Researcher: The target is a YokE-like PH domain-containing protein from Virgibacillus, possibly just one domain of it. The binder is a nanobody, numbered sequentially along its chain.

Target sequence: MRADVAYVKACVLTDRESIQVSMRCAMKIFIYRQVYRPGMLVATEQRLIFLADSTRGNELMESFEYKDIKEIRKKRGLINSQIVLRHKNDIVKFSRILTDNDERLVKVVREMMLKIC

Starting nanobody: QVQLQESGGGLVQAGGSLRLSCAASGRTFILKAQGWFRQAPGKEREFVATIRLSTGSTYYTDSVKGRFTISRDNAKNTVYLQMNSLKPDDTAVYYCAAIRIRPLRGSIYLLIGYWGQGTQVTVSS

Modelled complex:
């Protein structure tokens, strides 16, 4: 099952939480090996969330509190752009960005990081 | 740990109404939301409606807004989907679903879906 905005609103967000910008992409995750998992990246006024697409009825979600985000930037690749996130002491990568929302998402996340500081 | 039982599907003419029910049993206190998804032949399963159990807030996919109403009877742990003004495009297997979010490690969470076996809704012209 593919993650989408209506699903995130209904099942993931808190009552006072609203979506500022969203986009589909793939997040690099280590399970047994490094794998890019397709899903939905969502910036709210409270946090950055990645919800992976479900393949067996259960799927992973990662929640990034803005206070724990140290850096976010767009990186140009040979074929596709990437978003690189430094979360605490970890580097998180997002690829397969098929929309023009990536620059808006980075801008929104940076704005939210400044509000927390 | 959670079991879902659907009822209320069937055959109805376009413009008609049906009411689906989904009773949840087991460890229902762990659930964040209950709702309905549907799958038409040859299509992916799609979100229809959910209700958040903590607040009663409801959410609908655009194609059903104004026609479908989700509600919950907290005492019975039962969620209802009232379907009005049915169209042939609403023909699908309707699945009751319930969602739990469980911390896994650090910032990572597992979304656990519980699913019913599905009930057929057929809307004829």
């Amino acid at each position: 099952m593919r993650a989408d905005v209506a699903y995130v609103k209904a099942c993931v967000l808190t009552d006072r939480e609203s979506i500022q910008v969203s986009m589909r992409c793939a997040m690099k995750i280590f399970i047994y090996r490094q794998v890019y998992r397709p899903g939905m990246l969502v910036a709210t006024e409270q946090r950055l969330i990645f919800l992976a697409d479900s393949t067996r009825g259960n799927e992973l979600m990662e929640s990034f509190e803005y206070k724990d985000i140290k850096e976010i930037r767009k990186k140009r690749g040979l074929i596709n752009s990437q978003i690189v996130l430094r979360h605490k002491n970890d580097i998180v990568k997002f690829s397969r960005i098929l929309t023009d929302n990536d620059e808006r998402l980075v801008k929104v996340v940076r704005e939210m990081m400044l509000k927390i500081c | 740990q959670v079991q879902l039982q659907e009822s209320g599907g069937g055959l109805v003419q376009a413009g008609g109404s049906l009411r689906l029910s989904c009773a949840a049993s087991g460890r229902t206190f762990i659930l964040k939301a209950q709702g309905w998804f549907r799958q038409a032949p040859g299509k992916e399963r799609e979100f229809v409606a959910t209700i958040r159990l903590s607040t009663g807030s409801t959410y609908y996919t655009d194609s059903v807004k104004g026609r479908f109403t989700i509600s919950r009877d907290n005492a019975k742990n039962t969620v209802y989907l009232q379907m009005n003004s049915l169209k042939p495009d609403d023909t699908a297997v309707y699945y009751c679903a319930a969602i739990r979010i469980r911390p896994l490690r650090g910032s990572i969470y597992l979304l656990i879906g519980y699913w019913g076996q599905g009930t057929q809704v057929t809307v004829s012209s």

Where is the site?

Modeller: It spans a helix and loop near the target's N-terminus, plus a strand that pairs with the nanobody's CDR3. All structures and binding changes here are computed predictions, not observations. Each design is compared with the incumbent, the best so far.

Researcher: What does Tyr109Phe do in CDR3?

Modeller: Tyr109 pairs its backbone with target Met61 and rests against Met61 and Ser63. Predicted binding is essentially unchanged, so the starting design stays. Phenylalanine keeps these contacts, suggesting the hydroxyl is dispensable.

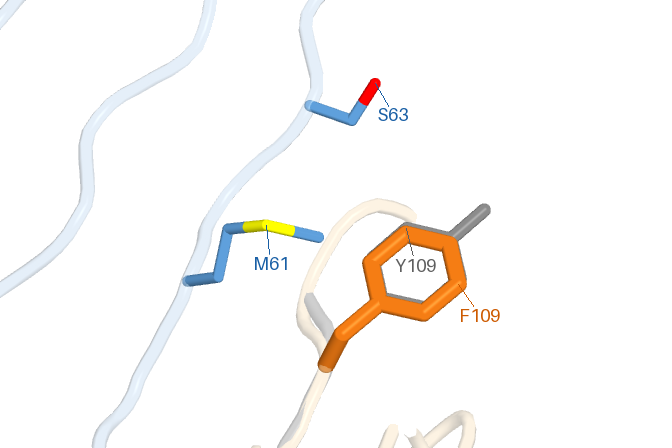
Tyr109Phe beside target Met61 and Ser63, with the old side chain gray, the new one orange and target residues blue. In every panel, a dashed line is a polar contact in that particular model; some don't hold up in repeat predictions, and the text doesn't count them.

Researcher: And Leu111Ser, in the same loop?

Modeller: Leu111 nestles against target Tyr7, Leu51 and Met61, and pairs its backbone with Glu59. The replacement is expected to reduce affinity sharply, and no reliable binding pose emerges. A small polar side chain probably suits this greasy patch poorly.

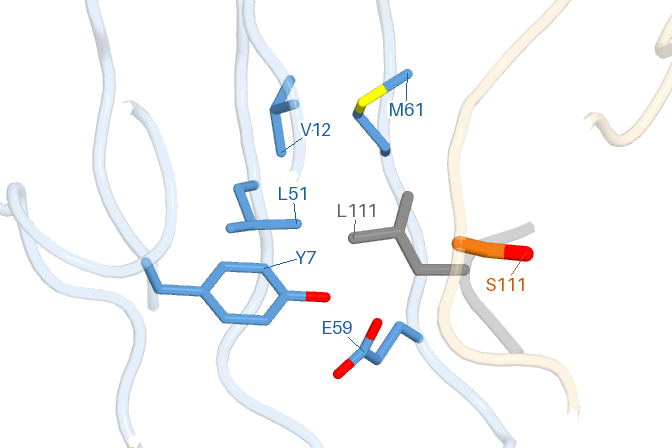
Leu111Ser with target Tyr7, Val12, Leu51, Glu59 and Met61.

Researcher: What about Gly113His, further along CDR3?

Modeller: Gly113 hydrogen-bonds through its backbone to target Asn58. The modelled interface improves, and this design becomes the incumbent. Histidine gives up that bond but leans on target Tyr7 and hydrogen-bonds to it, likely using a surface that glycine cannot reach. Elsewhere, binder Arg52 gains a bond to target Ala10's backbone and binder Tyr59 to target Asp15, while Leu111 loses touch with Met61.

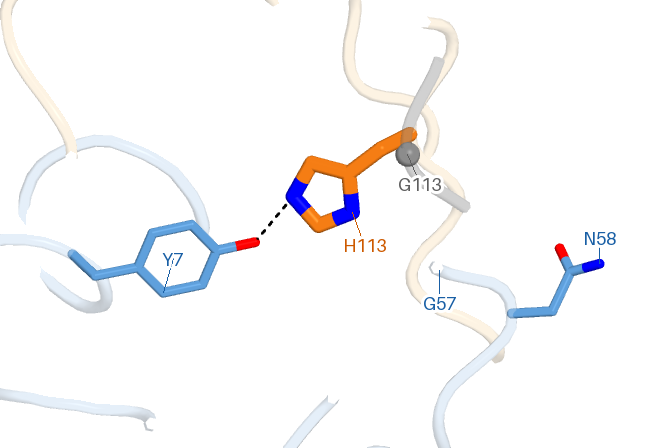
Gly113His with target Tyr7, Gly57 and Asn58.

Researcher: How do Tyr109His and Leu111Met fare together?

Modeller: Tyr109 lies against target Met61 and Ser63, and Leu111 now against Tyr7. The pair is predicted to impair binding severely. Both keep their backbone pairing, but His109 loses Ser63, while Met111 spreads across target Tyr7, Val12, Leu51, Glu59 and Met61. Broader contact is no guarantee of a better fit, though neither replacement can be blamed separately.

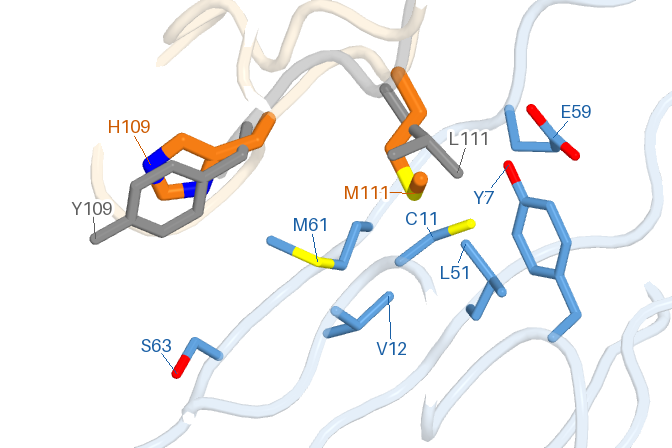
Tyr109His and Leu111Met with target Tyr7, Val12, Leu51, Glu59, Met61 and Ser63.

Researcher: What happens in CDR2 with Arg52Ile and Ser57His?

Modeller: Arg52 hydrogen-bonds to the target backbone at Lys9, Ala10 and Leu13 and forms a salt bridge with Asp15, which Ser57 also bonds. The modelled interface deteriorates. Ile52 only grazes Ala10, His57 touches Asp15 without bonding, and binder Thr55 and Tyr59 lose their bonds to it too. Dismantling this polar network is the likely cost of the pair.

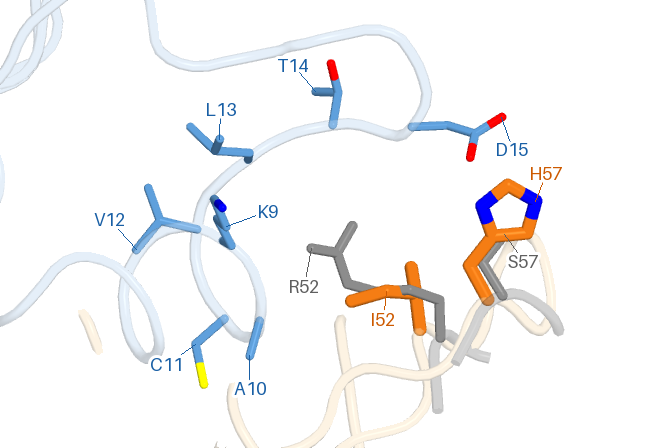
Arg52Ile and Ser57His with target Lys9, Ala10, Leu13 and Asp15.

Researcher: And nearby Thr50Tyr?

Modeller: Thr50 hydrogen-bonds to the backbone of target Ala10. Tyrosine is expected to reduce affinity greatly, leaving no dependable pose. There is probably too little room for a ring so close to the helix.

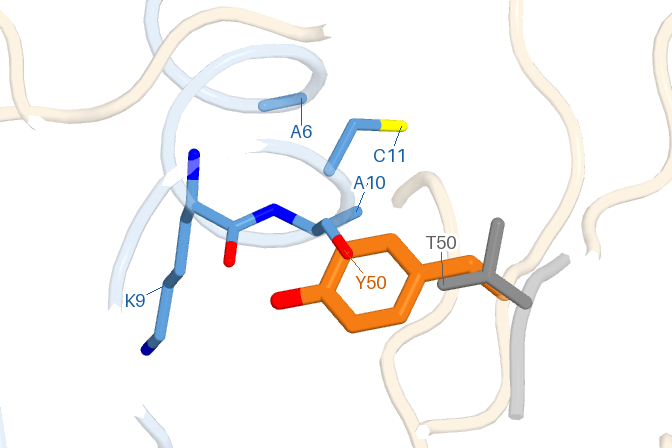
Thr50Tyr, laid onto the earlier design's pose, with target Ala6, Lys9, Ala10 and Cys11.

Researcher: What comes of Lys32Leu in CDR1 with Leu110Asp in CDR3?

Modeller: Lys32 lies along target Val12, and Leu110 against target Asn58. Here the modelled interface deteriorates badly. Leu32 merely brushes Cys11, and Asp110 makes scant contact with Asn58 and Glu59. Contact thins at both positions, so this design alone cannot apportion the loss.

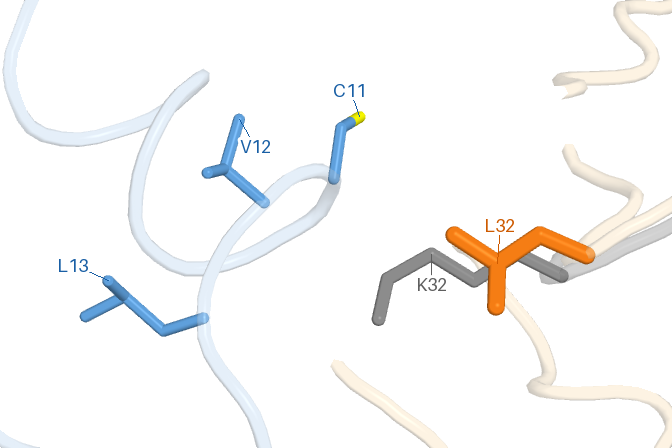
Lys32Leu with target Cys11, Val12 and Leu13.

Researcher: What does Leu111Gly do?

Modeller: Leu111 contacts target Tyr7 and pairs with Glu59. A large drop in affinity is expected. Glycine keeps the backbone bond but offers no side chain, and binder Thr50 and Thr55 lose their hydrogen bonds to the target. As with serine, the missing nonpolar bulk probably matters.

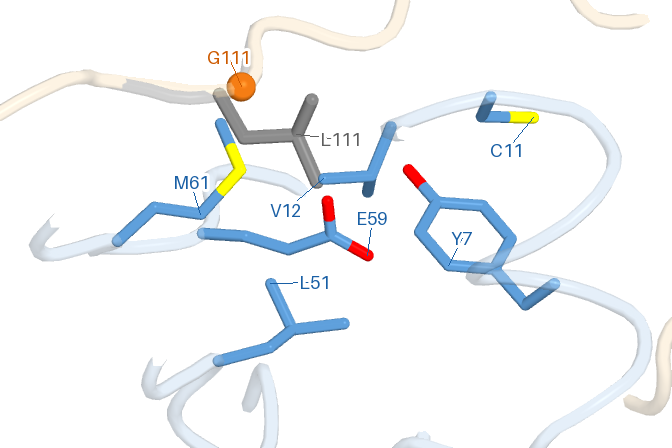
Leu111Gly with target Tyr7, Cys11, Val12, Leu51, Glu59 and Met61.

Researcher: How about Ser57Asn with Tyr59Lys?

Modeller: Both original residues hydrogen-bond to target Asp15, and Tyr59 also covers Lys9 and Ala10. The combination is predicted to impair binding. Asn57 retains its bond, whereas Lys59 hardly reaches Lys9. Losing the ring and placing like charges near each other are plausible causes, but the lysine is not tested alone.

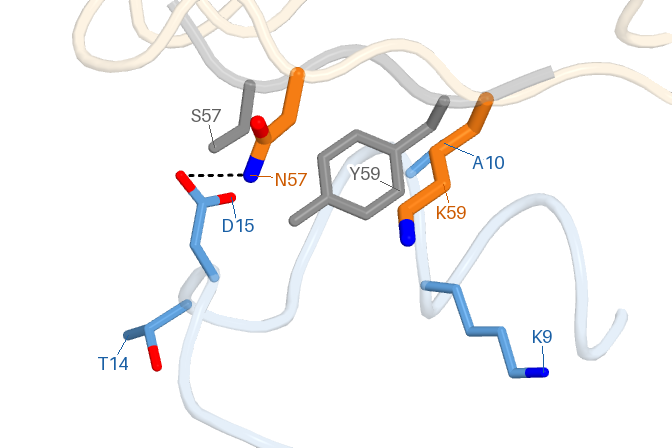
Ser57Asn and Tyr59Lys with target Lys9, Ala10, Thr14 and Asp15.

Researcher: And Lys32Leu by itself?

Modeller: Lys32 rests on target Val12. The replacement is expected to reduce affinity, though less than when paired with Leu110Asp, which suggests the aspartate adds its own cost. Leu32 again only skims Cys11, and binder Arg52 loses its salt bridge with target Asp15. Lysine's longer reach may help seat the neighbouring contacts.

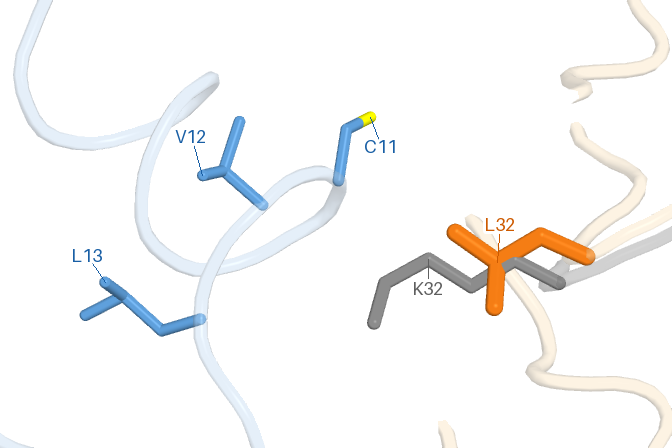
Lys32Leu with target Cys11, Val12 and Leu13.

Researcher: What about Leu104Phe in CDR3?

Modeller: Leu104 has only glancing contact with target Leu60. The modelled interface is about as good as before, and the incumbent stands. Phenylalanine settles against target Ile31, and binder Ile108 and Leu110 pick up target Ile29 and Leu60. These contacts may be too peripheral to matter.

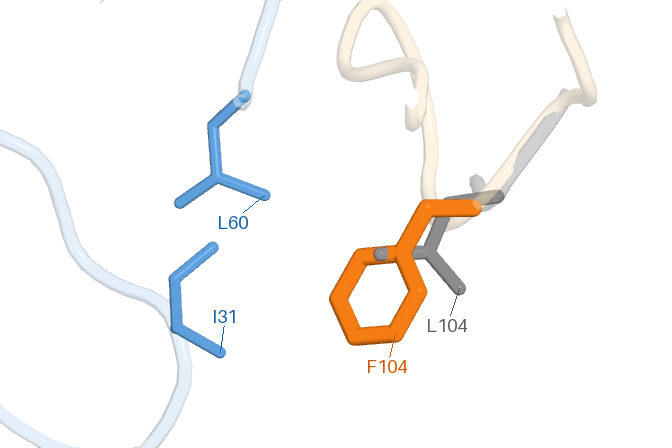
Leu104Phe with target Ile31 and Leu60.

Researcher: How does Tyr109Met compare?

Modeller: Tyr109 spans target Met61 and Ser63. Methionine is predicted to impair binding. It keeps Met61 and the backbone pairing but loses Ser63, as histidine does. Since phenylalanine preserves both, a six-membered aromatic ring seems to cover this strand best.

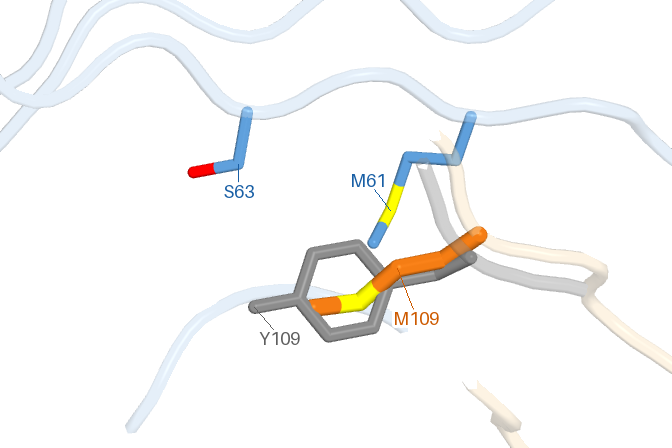
Tyr109Met with target Met61 and Ser63.

Researcher: What do Ile108Thr and Leu111Val do together?

Modeller: Ile108 sits against target Glu62, while Leu111 touches Tyr7 and pairs with Glu59. The pair is expected to enhance affinity and joins His113 in a new incumbent. Thr108 adds a hydrogen bond to Glu62, and Val111 keeps the pairing while contacting Glu59 and Met61. Binder Ile101 and Ser107 also gain target Val12 and Phe64, respectively. A hydroxyl suits a carboxylate, and both new residues favor strand geometry, so either or both could be responsible.

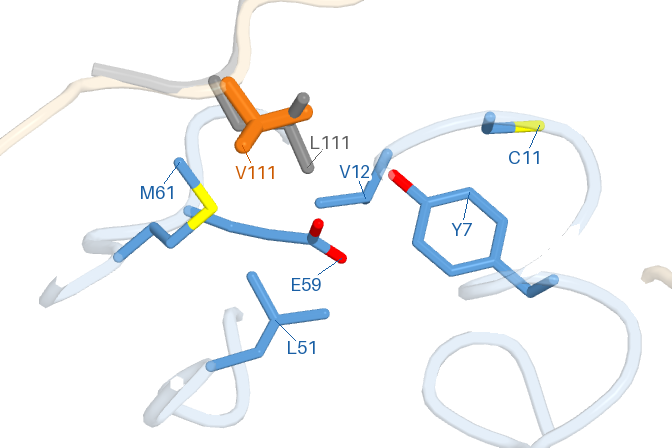
Leu111Val with target Tyr7, Cys11, Val12, Leu51, Glu59 and Met61.

Researcher: And Ser54Arg with Thr55Ser, in CDR2?

Modeller: Ser54 has no stable target contact, while Thr55 touches and hydrogen-bonds to target Asp15. This design is predicted to improve binding, so both replacements are carried forward. Ser55 keeps the hydrogen bond, and Arg54 finds no lasting partner. The contacts do not explain the gain.

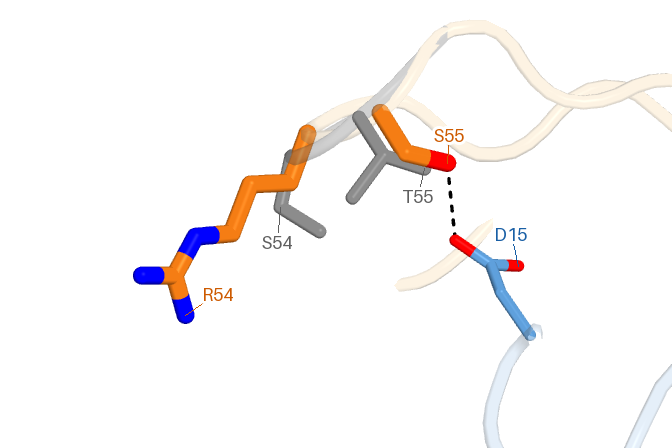
Ser54Arg and Thr55Ser with target Asp15.

Researcher: What does Leu110Glu do?

Modeller: Leu110 leans on target Asn58. Expected affinity stays about level, and the incumbent remains. Glutamate keeps that contact and adds a hydrogen bond, perhaps offset by the cost of shedding water. Negative charge alone is therefore an unlikely explanation for the earlier aspartate result.

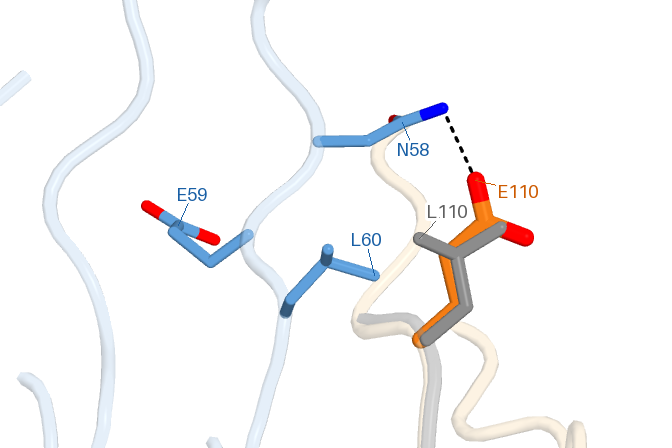
Leu110Glu with target Asn58, Glu59 and Leu60.

Researcher: And Ile99Thr, near the start of CDR3?

Modeller: Ile99 presses against target Cys11. The replacement is predicted to impair binding drastically, with no convincing pose. Threonine is similarly branched but smaller and more polar, so this spot probably needs hydrophobic contact.

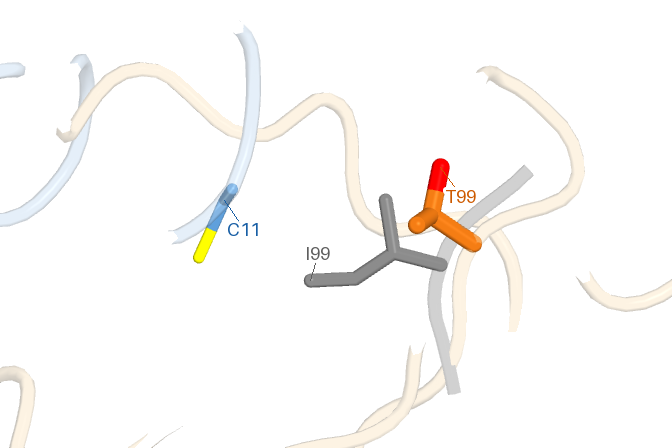
Ile99Thr, laid onto the earlier design's pose, with target Cys11.

Researcher: What about Leu110Trp?

Modeller: Leu110 contacts target Asn58. Predicted binding hardly changes, so leucine stays. Tryptophan extends over Asn58, Glu59 and Leu60, but extra coverage apparently earns little here.

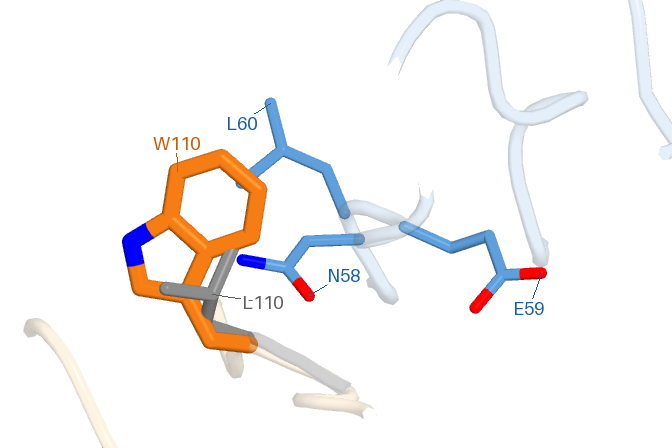
Leu110Trp with target Asn58, Glu59 and Leu60.

Researcher: Which design comes out best overall?

Modeller: The one carrying Ser54Arg, Thr55Ser, Ile108Thr, Leu111Val and Gly113His. It is predicted to bind far better than the starting nanobody, and its interface is modelled with confidence.

Final sequence: QVQLQESGGGLVQAGGSLRLSCAASGRTFILKAQGWFRQAPGKEREFVATIRLRSGSTYYTDSVKGRFTISRDNAKNTVYLQMNSLKPDDTAVYYCAAIRIRPLRGSTYLVIHYWGQGTQVTVSS

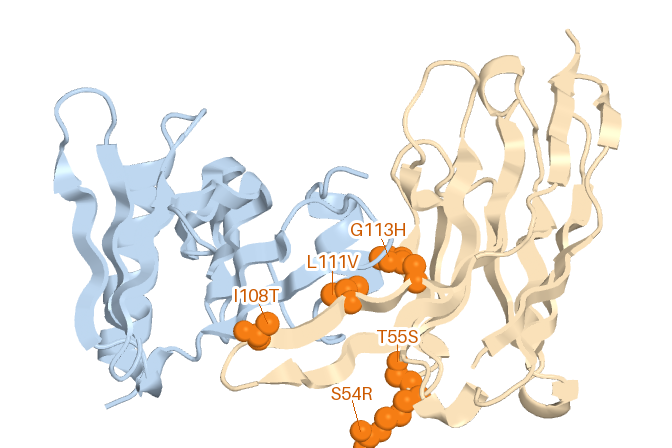
The final complex, with the target pale blue, the binder pale orange and side chains that differ from the start as orange spheres.

Researcher: So what does this target want from a binder?

Modeller: Along the target strand, the predictions favor backbone pairing from binder positions 107, 109 and 111 to Ser63, Met61 and Glu59. They prefer tyrosine or phenylalanine at 109 and a branched hydrophobic residue at 111, with valine doing well alongside a Thr108 that bonds target Glu62. Histidine at 113 engages target Tyr7.

At the target's helix and loop, they favor binder Ile99 against Cys11, Lys32 against Val12 and a small Thr50 beside Ala10. Target Asp15 is best served by binder Arg52 and the hydroxyls at 55, 57 and 59, although that evidence comes from paired replacements. Binder Phe37 and Phe47 also contact the helix but are untested.

The predictions argue against bulk at binder position 50, threonine at 99, leucine at 32, methionine at 109, serine or glycine at 111, and stripping the bonds around target Asp15. Positions 104 and 110 look more tolerant, apart from a doubt over aspartate at 110, but added contact there brings no clear predicted gain.